Interviewer: The target is an exosome protein from an unclassified Candidatus Bathyarchaeota archaeon, possibly just one domain, and the binder is a nanobody, numbered sequentially.

Target: MNEMPLGKVVSIELSAIAHATENLEAVEKAMRNILPFEICESKQFTRRYLKGHHGNPITTLNLNIIKKDETKLILENLFQLMDQIDKEKLILEFENFLDDKENLYIRLDKQEAFGGKFTITSKDPVRLKIKTEMWHPTPQKVRVIFDRLGMSE

Starting design: QVQLQESGGGLVQAGGSLRLSCAASGTFFRIVQGGWYRQAPGKERELVAGISALRTTYYADSVKGRFTISRDNAKNTVYLQMNSLKPEDTAVYYCAVRVKFRDPSLGSAHYWGQGTQVTVSS

In silico complex, binder last:
Amino acid sequence: MNEMPLGKVVSIELSAIAHATENLEAVEKAMRNILPFEICESKQFTRRYLKGHHGNPITTLNLNIIKKDETKLILENLFQLMDQIDKEKLILEFENFLDDKENLYIRLDKQEAFGGKFTITSKDPVRLKIKTEMWHPTPQKVRVIFDRLGMSE
Amino acid sequence: QVQLQESGGGLVQAGGSLRLSCAASGTFFRIVQGGWYRQAPGKERELVAGISALRTTYYADSVKGRFTISRDNAKNTVYLQMNSLKPEDTAVYYCAVRVKFRDPSLGSAHYWGQGTQVTVSS
């Protein structure tokens, strides 16, 4: 059988919640700090003003990146910028970061990201939902895509 | 904690070449991303070229085929080779870098150079 084409990243969705007591511009800066030079100035975040569970105002910030050269640059830079301990957790527990459709989720500490430090958290994150496209996806095939983007160094 | 020193600008006739250098100095860092911006009088600053740690490159359409960005990690230096220069390339050129500090508590930061004038006469 001929070697099948490798899968690829097709989109990255960045999202975060700005709570009523938070500075919206600071949350947006935390998200922009994930983006490389080539991308960050041209992108505008979608803001949605909502009521939370208790009626408190919140704002959601979203950005969807669908250009493959941009998704490549974002991930190459992120894997170089993540703290090594957090990157090792992603590597060793890779399947735990996948959903049932093999999307990869990376959740970064919002407060640390404002300062240019990227650490994995489960609490109130900047969330990256990373979609791939491939023939008959498995966690192992998805892993190869991210290794080639520098996840494993 | 990181300082950038740009060099290589100046006056050149159209069709000529210049090589810009941006040397980063400081303690315990590596360059993750390098780039060159330019700003002509009365215009907004624009990204001219960028280079990632994996050496993936970006060029503005106006300079593709004429400019080449490169990096020397041993010298912490980013270069912009500018060939076939045109009067429209006249601007102040700024180096930009994003660095990752060895100290994990410091994370990453962006730094800008002071700018170097490039003037292309007809």

How does it sit?

Designer: All structures and effects on binding here are computed by a model, not measured. CDR1 and CDR2 lie along the target helix bearing Leu73, Glu76, Asn77 and Gln80. CDR3 reaches the target's Gly116 and Lys117 loop, while framework residues meet its Phe37 and Glu38.

Interviewer: What does G50P do? This CDR2 glycine only grazes the target's Glu38.

Designer: It is predicted to strengthen binding. Proline packs against the target's Glu38 and Leu73, probably filling space that glycine leaves empty. This becomes the parent sequence.

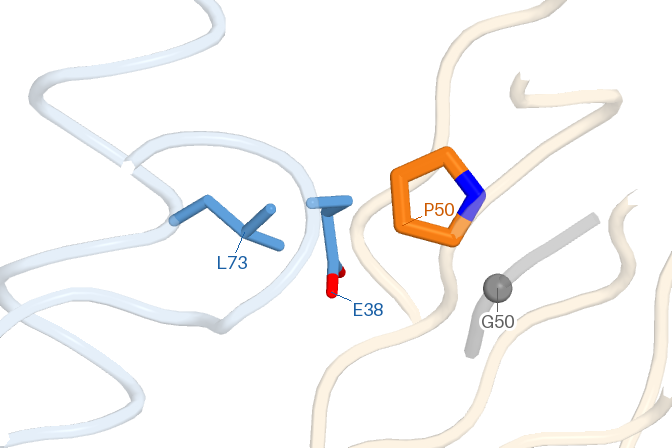
G50P beside Glu38 and Leu73, with the old side chain gray, the new one orange and target residues blue. Here and below, any dashes link polar atoms that lie close in one sampled model; the description keeps to bonds found in a majority of the models.

Interviewer: Next is Q33N+H110Y. In CDR1, Gln33 touches the target's Pro36 and Leu73 and hydrogen-bonds to Glu38. In CDR3, His110 rests on the target's Phe37.

Designer: The pair is expected to enhance affinity, so both join G50P in the parent sequence. The binder's Asn33 packs on the target's Asn77, and its Ala53 gains a backbone hydrogen bond there. Tyr110 covers the target's Pro36 and Phe37 and bonds to the Phe37 backbone. Tyrosine's ring and hydroxyl plausibly suit that patch, but either mutation could supply the gain.

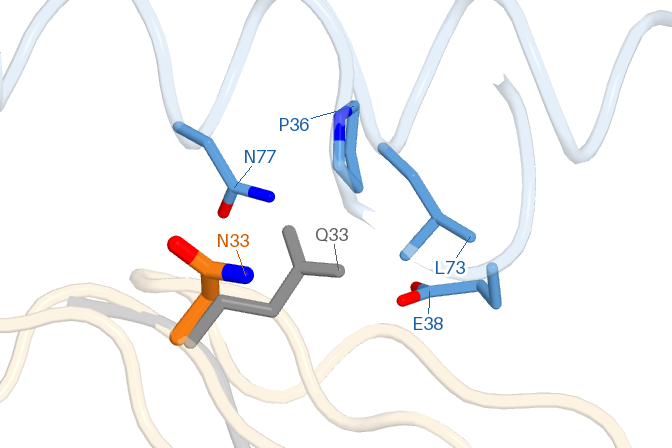
Q33N with target residues Pro36, Glu38, Leu73 and Asn77.

Interviewer: And T56F+S105D? Thr56 in CDR2 contacts the target's Lys72 and Leu73 and hydrogen-bonds to Glu76. Ser105 in CDR3 brushes its Lys117.

Designer: That variant is less likely to bind, by the model, and is dropped. Asp105 forms a salt bridge with the target's Lys117, while Phe56 lies against Asp69 and Lys72 with no bond to Glu76. Losing the threonine hydroxyl may outweigh the new charge pair.

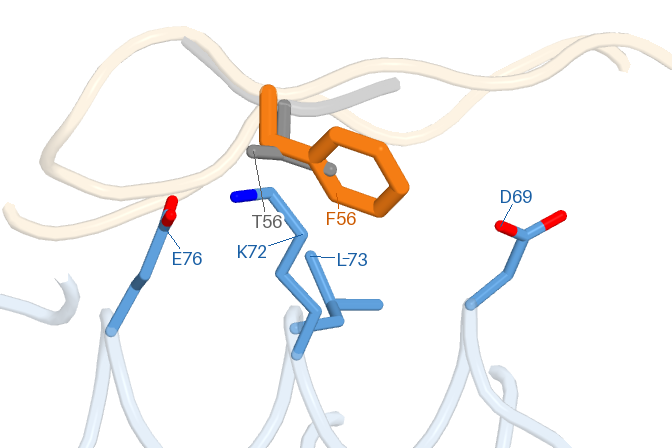
T56F with target residues Asp69, Lys72, Leu73 and Glu76.

Interviewer: What about L54P+K100R? Leu54 in CDR2 sits against the target's Glu76 and Leu149. Lys100 in CDR3 lies on its Leu81 and bonds to the Met82 backbone.

Designer: Predicted binding weakens sharply, and the model cannot place the nanobody reliably. Proline could distort CDR2, or arginine could be too bulky, but there are no dependable contacts to settle it.

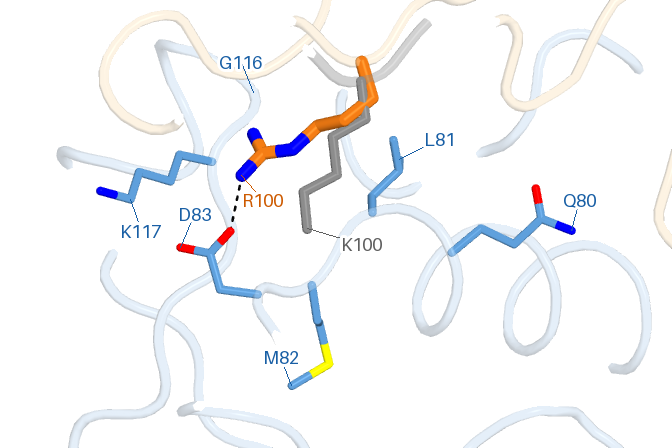
K100R near target residues Leu81, Met82 and Asp83.

Interviewer: How does G107L fare? That CDR3 glycine hardly meets the target's Gly116 and Lys117.

Designer: It is expected to reduce affinity greatly. Leucine reaches the target's Gly115, but the binder's Ser108 loses its backbone-to-backbone hydrogen bond with Gly116. Glycine's flexibility probably lets the two loops pair closely.

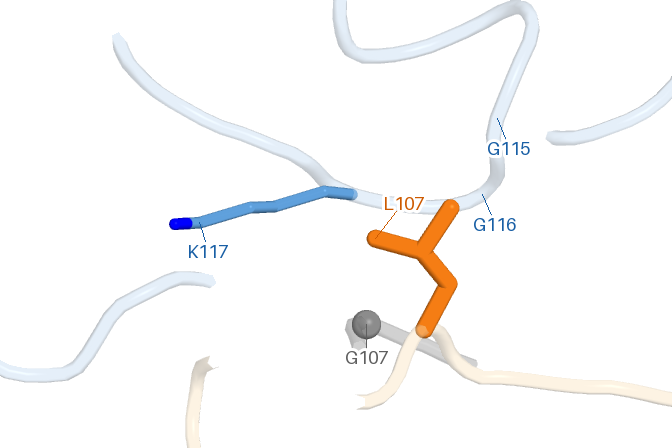
G107L with target residues Gly115, Gly116 and Lys117.

Interviewer: Then R98S. Arg98 in CDR3 bonds to the backbone of the target's Asn33 and packs against its Leu81.

Designer: The model makes this one much less likely to bind. Serine holds no stable contact, and the binder's Asn33 and Ala53 lose their contacts with the target's Asn77. Arginine's length seems necessary to provide both the packing and the hydrogen bond.

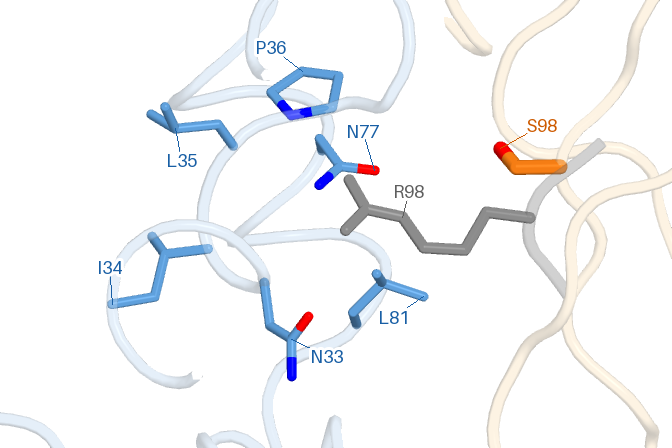
R98S near target residues Asn33, Asn77 and Leu81.

Interviewer: What happens with T56I alone, at the threonine that touches the target's Lys72 and Leu73 and bonds to Glu76?

Designer: It is predicted to weaken binding severely. Isoleucine touches the target's Glu76 but cannot hydrogen-bond to its carboxylate, and the binder's Leu54 leaves Leu149. Isoleucine is branched like threonine, which points to the missing hydroxyl, though extra bulk may contribute.

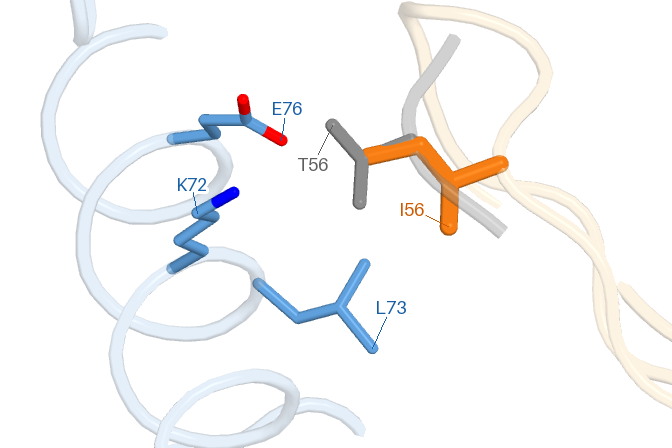
T56I with target residues Lys72, Leu73 and Glu76.

Interviewer: And A53N? This CDR2 alanine rests on the target's Gln80, with its backbone bonded to Asn77.

Designer: Expected affinity falls steeply. Asparagine still meets the target's Gln80, but the backbone bond disappears, as does the packing of the binder's Asn33 on Asn77. A larger side chain probably holds the loop off the helix.

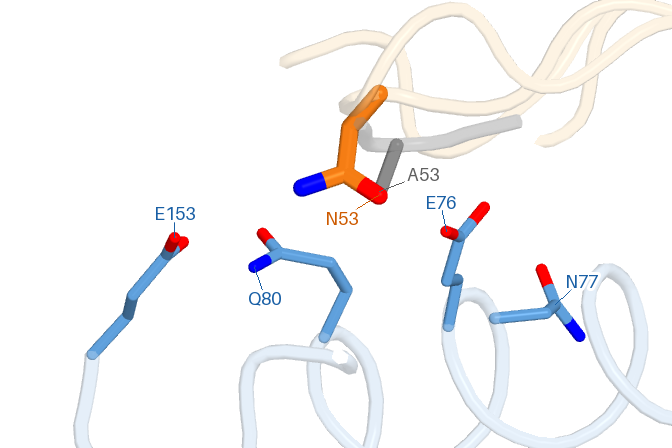
A53N near target residues Glu76, Asn77 and Gln80.

Interviewer: In S52T+T56N, both original CDR2 residues touch the target's Leu73 and hydrogen-bond to Glu76. What follows?

Designer: Much weaker binding is predicted. Thr52 keeps only the Leu73 contact, and Asn56 makes no lasting one. Both remain polar, yet neither bonds to the target's Glu76, so exact geometry seems to matter. Their separate effects are unknown.

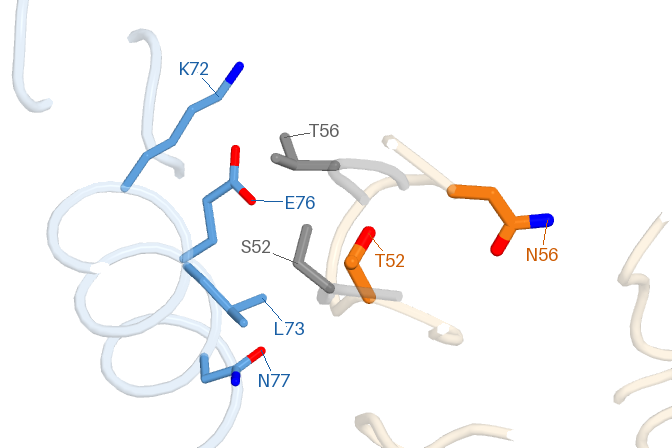
S52T+T56N with target residues Lys72, Leu73, Glu76 and Asn77.

Interviewer: Consider R30K+P50A. Arg30 in CDR1 bonds to the target's Gln80 backbone, and Pro50 packs on its Glu38 and Leu73.

Designer: Predicted affinity is essentially unchanged, and the parent sequence stays. Lys30 makes no consistent contact, and Ala50 keeps the target's Glu38 but not Leu73. A small side chain against Glu38 may be enough.

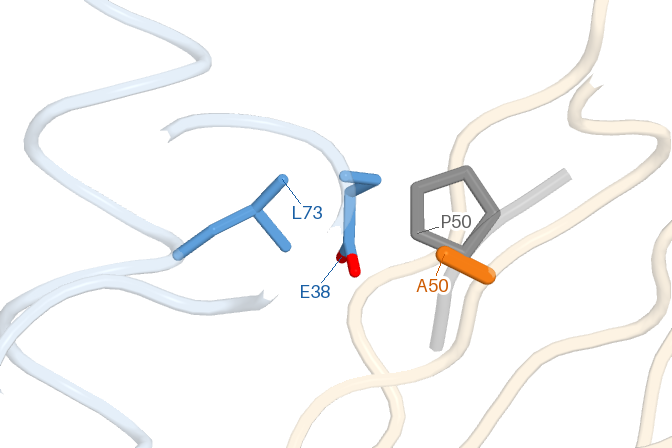
P50A with target residues Glu38 and Leu73.

Interviewer: What about R30T alone, replacing that same partner of the target's Gln80 backbone?

Designer: By the model, it is about as likely to bind, and it is not adopted. Threonine has no persistent contact, while the binder's Lys100 picks up a bond to the Gln80 backbone. The arginine's bond appears dispensable.

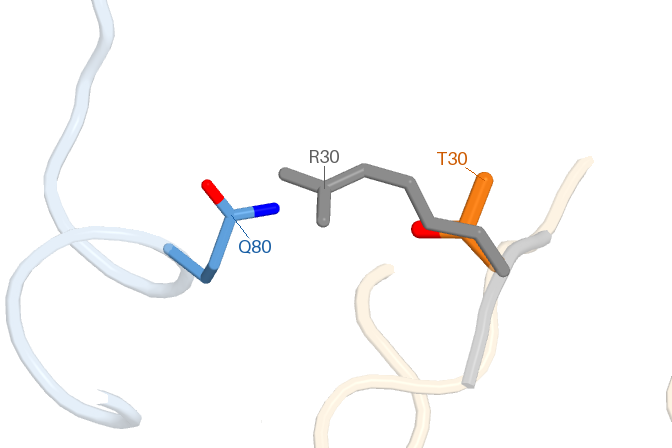
R30T beside target residue Gln80.

Interviewer: Now P50T+R98V. The proline contacts the target's Glu38 and Leu73, and the arginine its Asn33 backbone and Leu81.

Designer: This is expected to reduce affinity drastically, and no trustworthy pose emerges. Valine, like serine, lacks arginine's reach, which could explain it, although Thr50 may contribute.

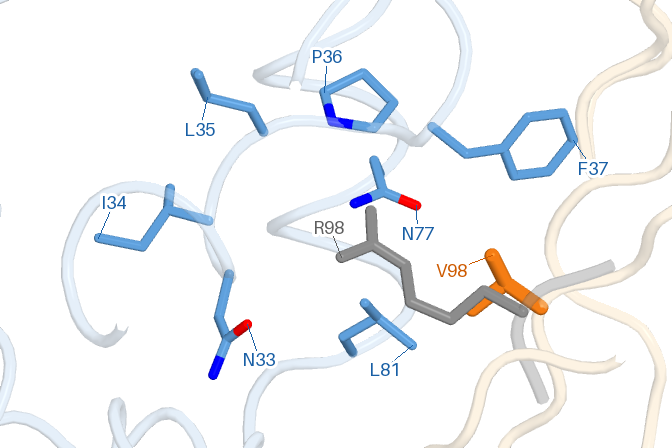
R98V near target residues Asn33, Phe37 and Leu81.

Interviewer: And P50V+A53R, changing that proline by the target's Glu38 and Leu73 along with the alanine by its Asn77 and Gln80?

Designer: The pair is far less likely to bind, by the model. Val50 retains only the target's Glu38, and Arg53 touches Gln80 without the backbone bond to Asn77. That echoes A53N and suggests crowding, but valine's share is unresolved.

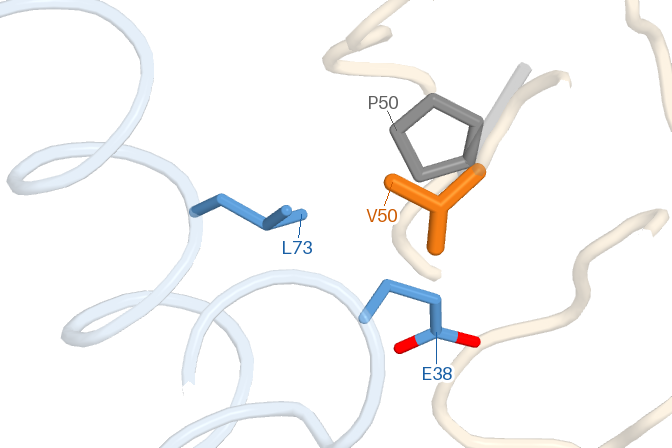
P50V with target residues Glu38 and Leu73.

Interviewer: What does L106D+Y110F do? Leu106 in CDR3 skims the target's Gly115. Tyr110 covers its Pro36 and Phe37 and bonds to the Phe37 backbone.

Designer: It is predicted to weaken binding substantially. Asp106 finds no regular partner, and Phe110 keeps only its packing on the target's Phe37. The lost hydroxyl is a plausible cause, as is the added charge.

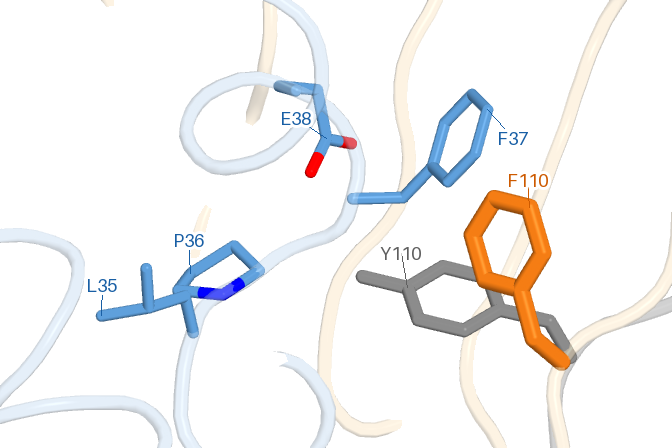
Y110F near target residues Pro36, Phe37 and Glu38.

Interviewer: And L54I+S108D? Leu54 packs on the target's Glu76 and Leu149, while Ser108 in CDR3 hydrogen-bonds to the Gly116 backbone.

Designer: Expected affinity drops heavily, with no credible placement of the nanobody. Isoleucine's branching might fit poorly, or aspartate might upset the loop pairing, but contacts cannot tell us which.

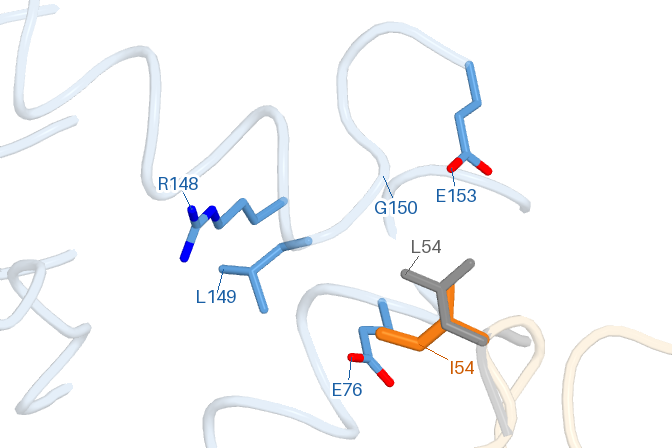
L54I, laid onto the parent sequence's pose, near target residues Glu76, Arg148 and Leu149.

Interviewer: Which design comes out best overall?

Designer: G50P+Q33N+H110Y, which has a confidently modelled interface and is predicted to bind far more strongly than the start.

Final design: QVQLQESGGGLVQAGGSLRLSCAASGTFFRIVNGGWYRQAPGKERELVAPISALRTTYYADSVKGRFTISRDNAKNTVYLQMNSLKPEDTAVYYCAVRVKFRDPSLGSAYYWGQGTQVTVSS

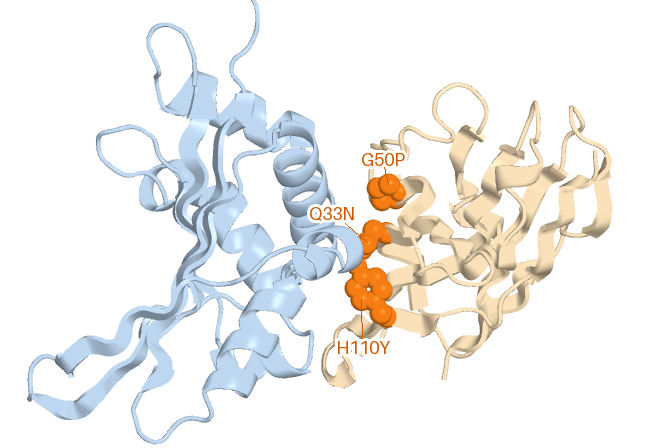
The final complex, with the target pale blue, the binder pale orange and side chains that differ from the start as orange spheres.

Interviewer: So what does this target want from a binder?

Designer: The predictions favor a close fit along its helix: the binder's Ser52 and Thr56 offering hydroxyls to the target's Glu76, a small Ala53 beside Asn77, and proline or perhaps alanine at binder position 50. In CDR3, they favor a long Arg98 reaching the target's Asn33 backbone and a flexible Gly107 that lets Ser108 pair with the target's Gly116. The binder's Asn33 and Tyr110 are favored as a pair, and its Leu54 and Lys100 look worth keeping, though none of these was changed alone. Binder position 30 appears tolerant. The predictions disfavor adding bulk at 53 or 107, shortening 98, or giving up the hydrogen bonds to the target's Glu76.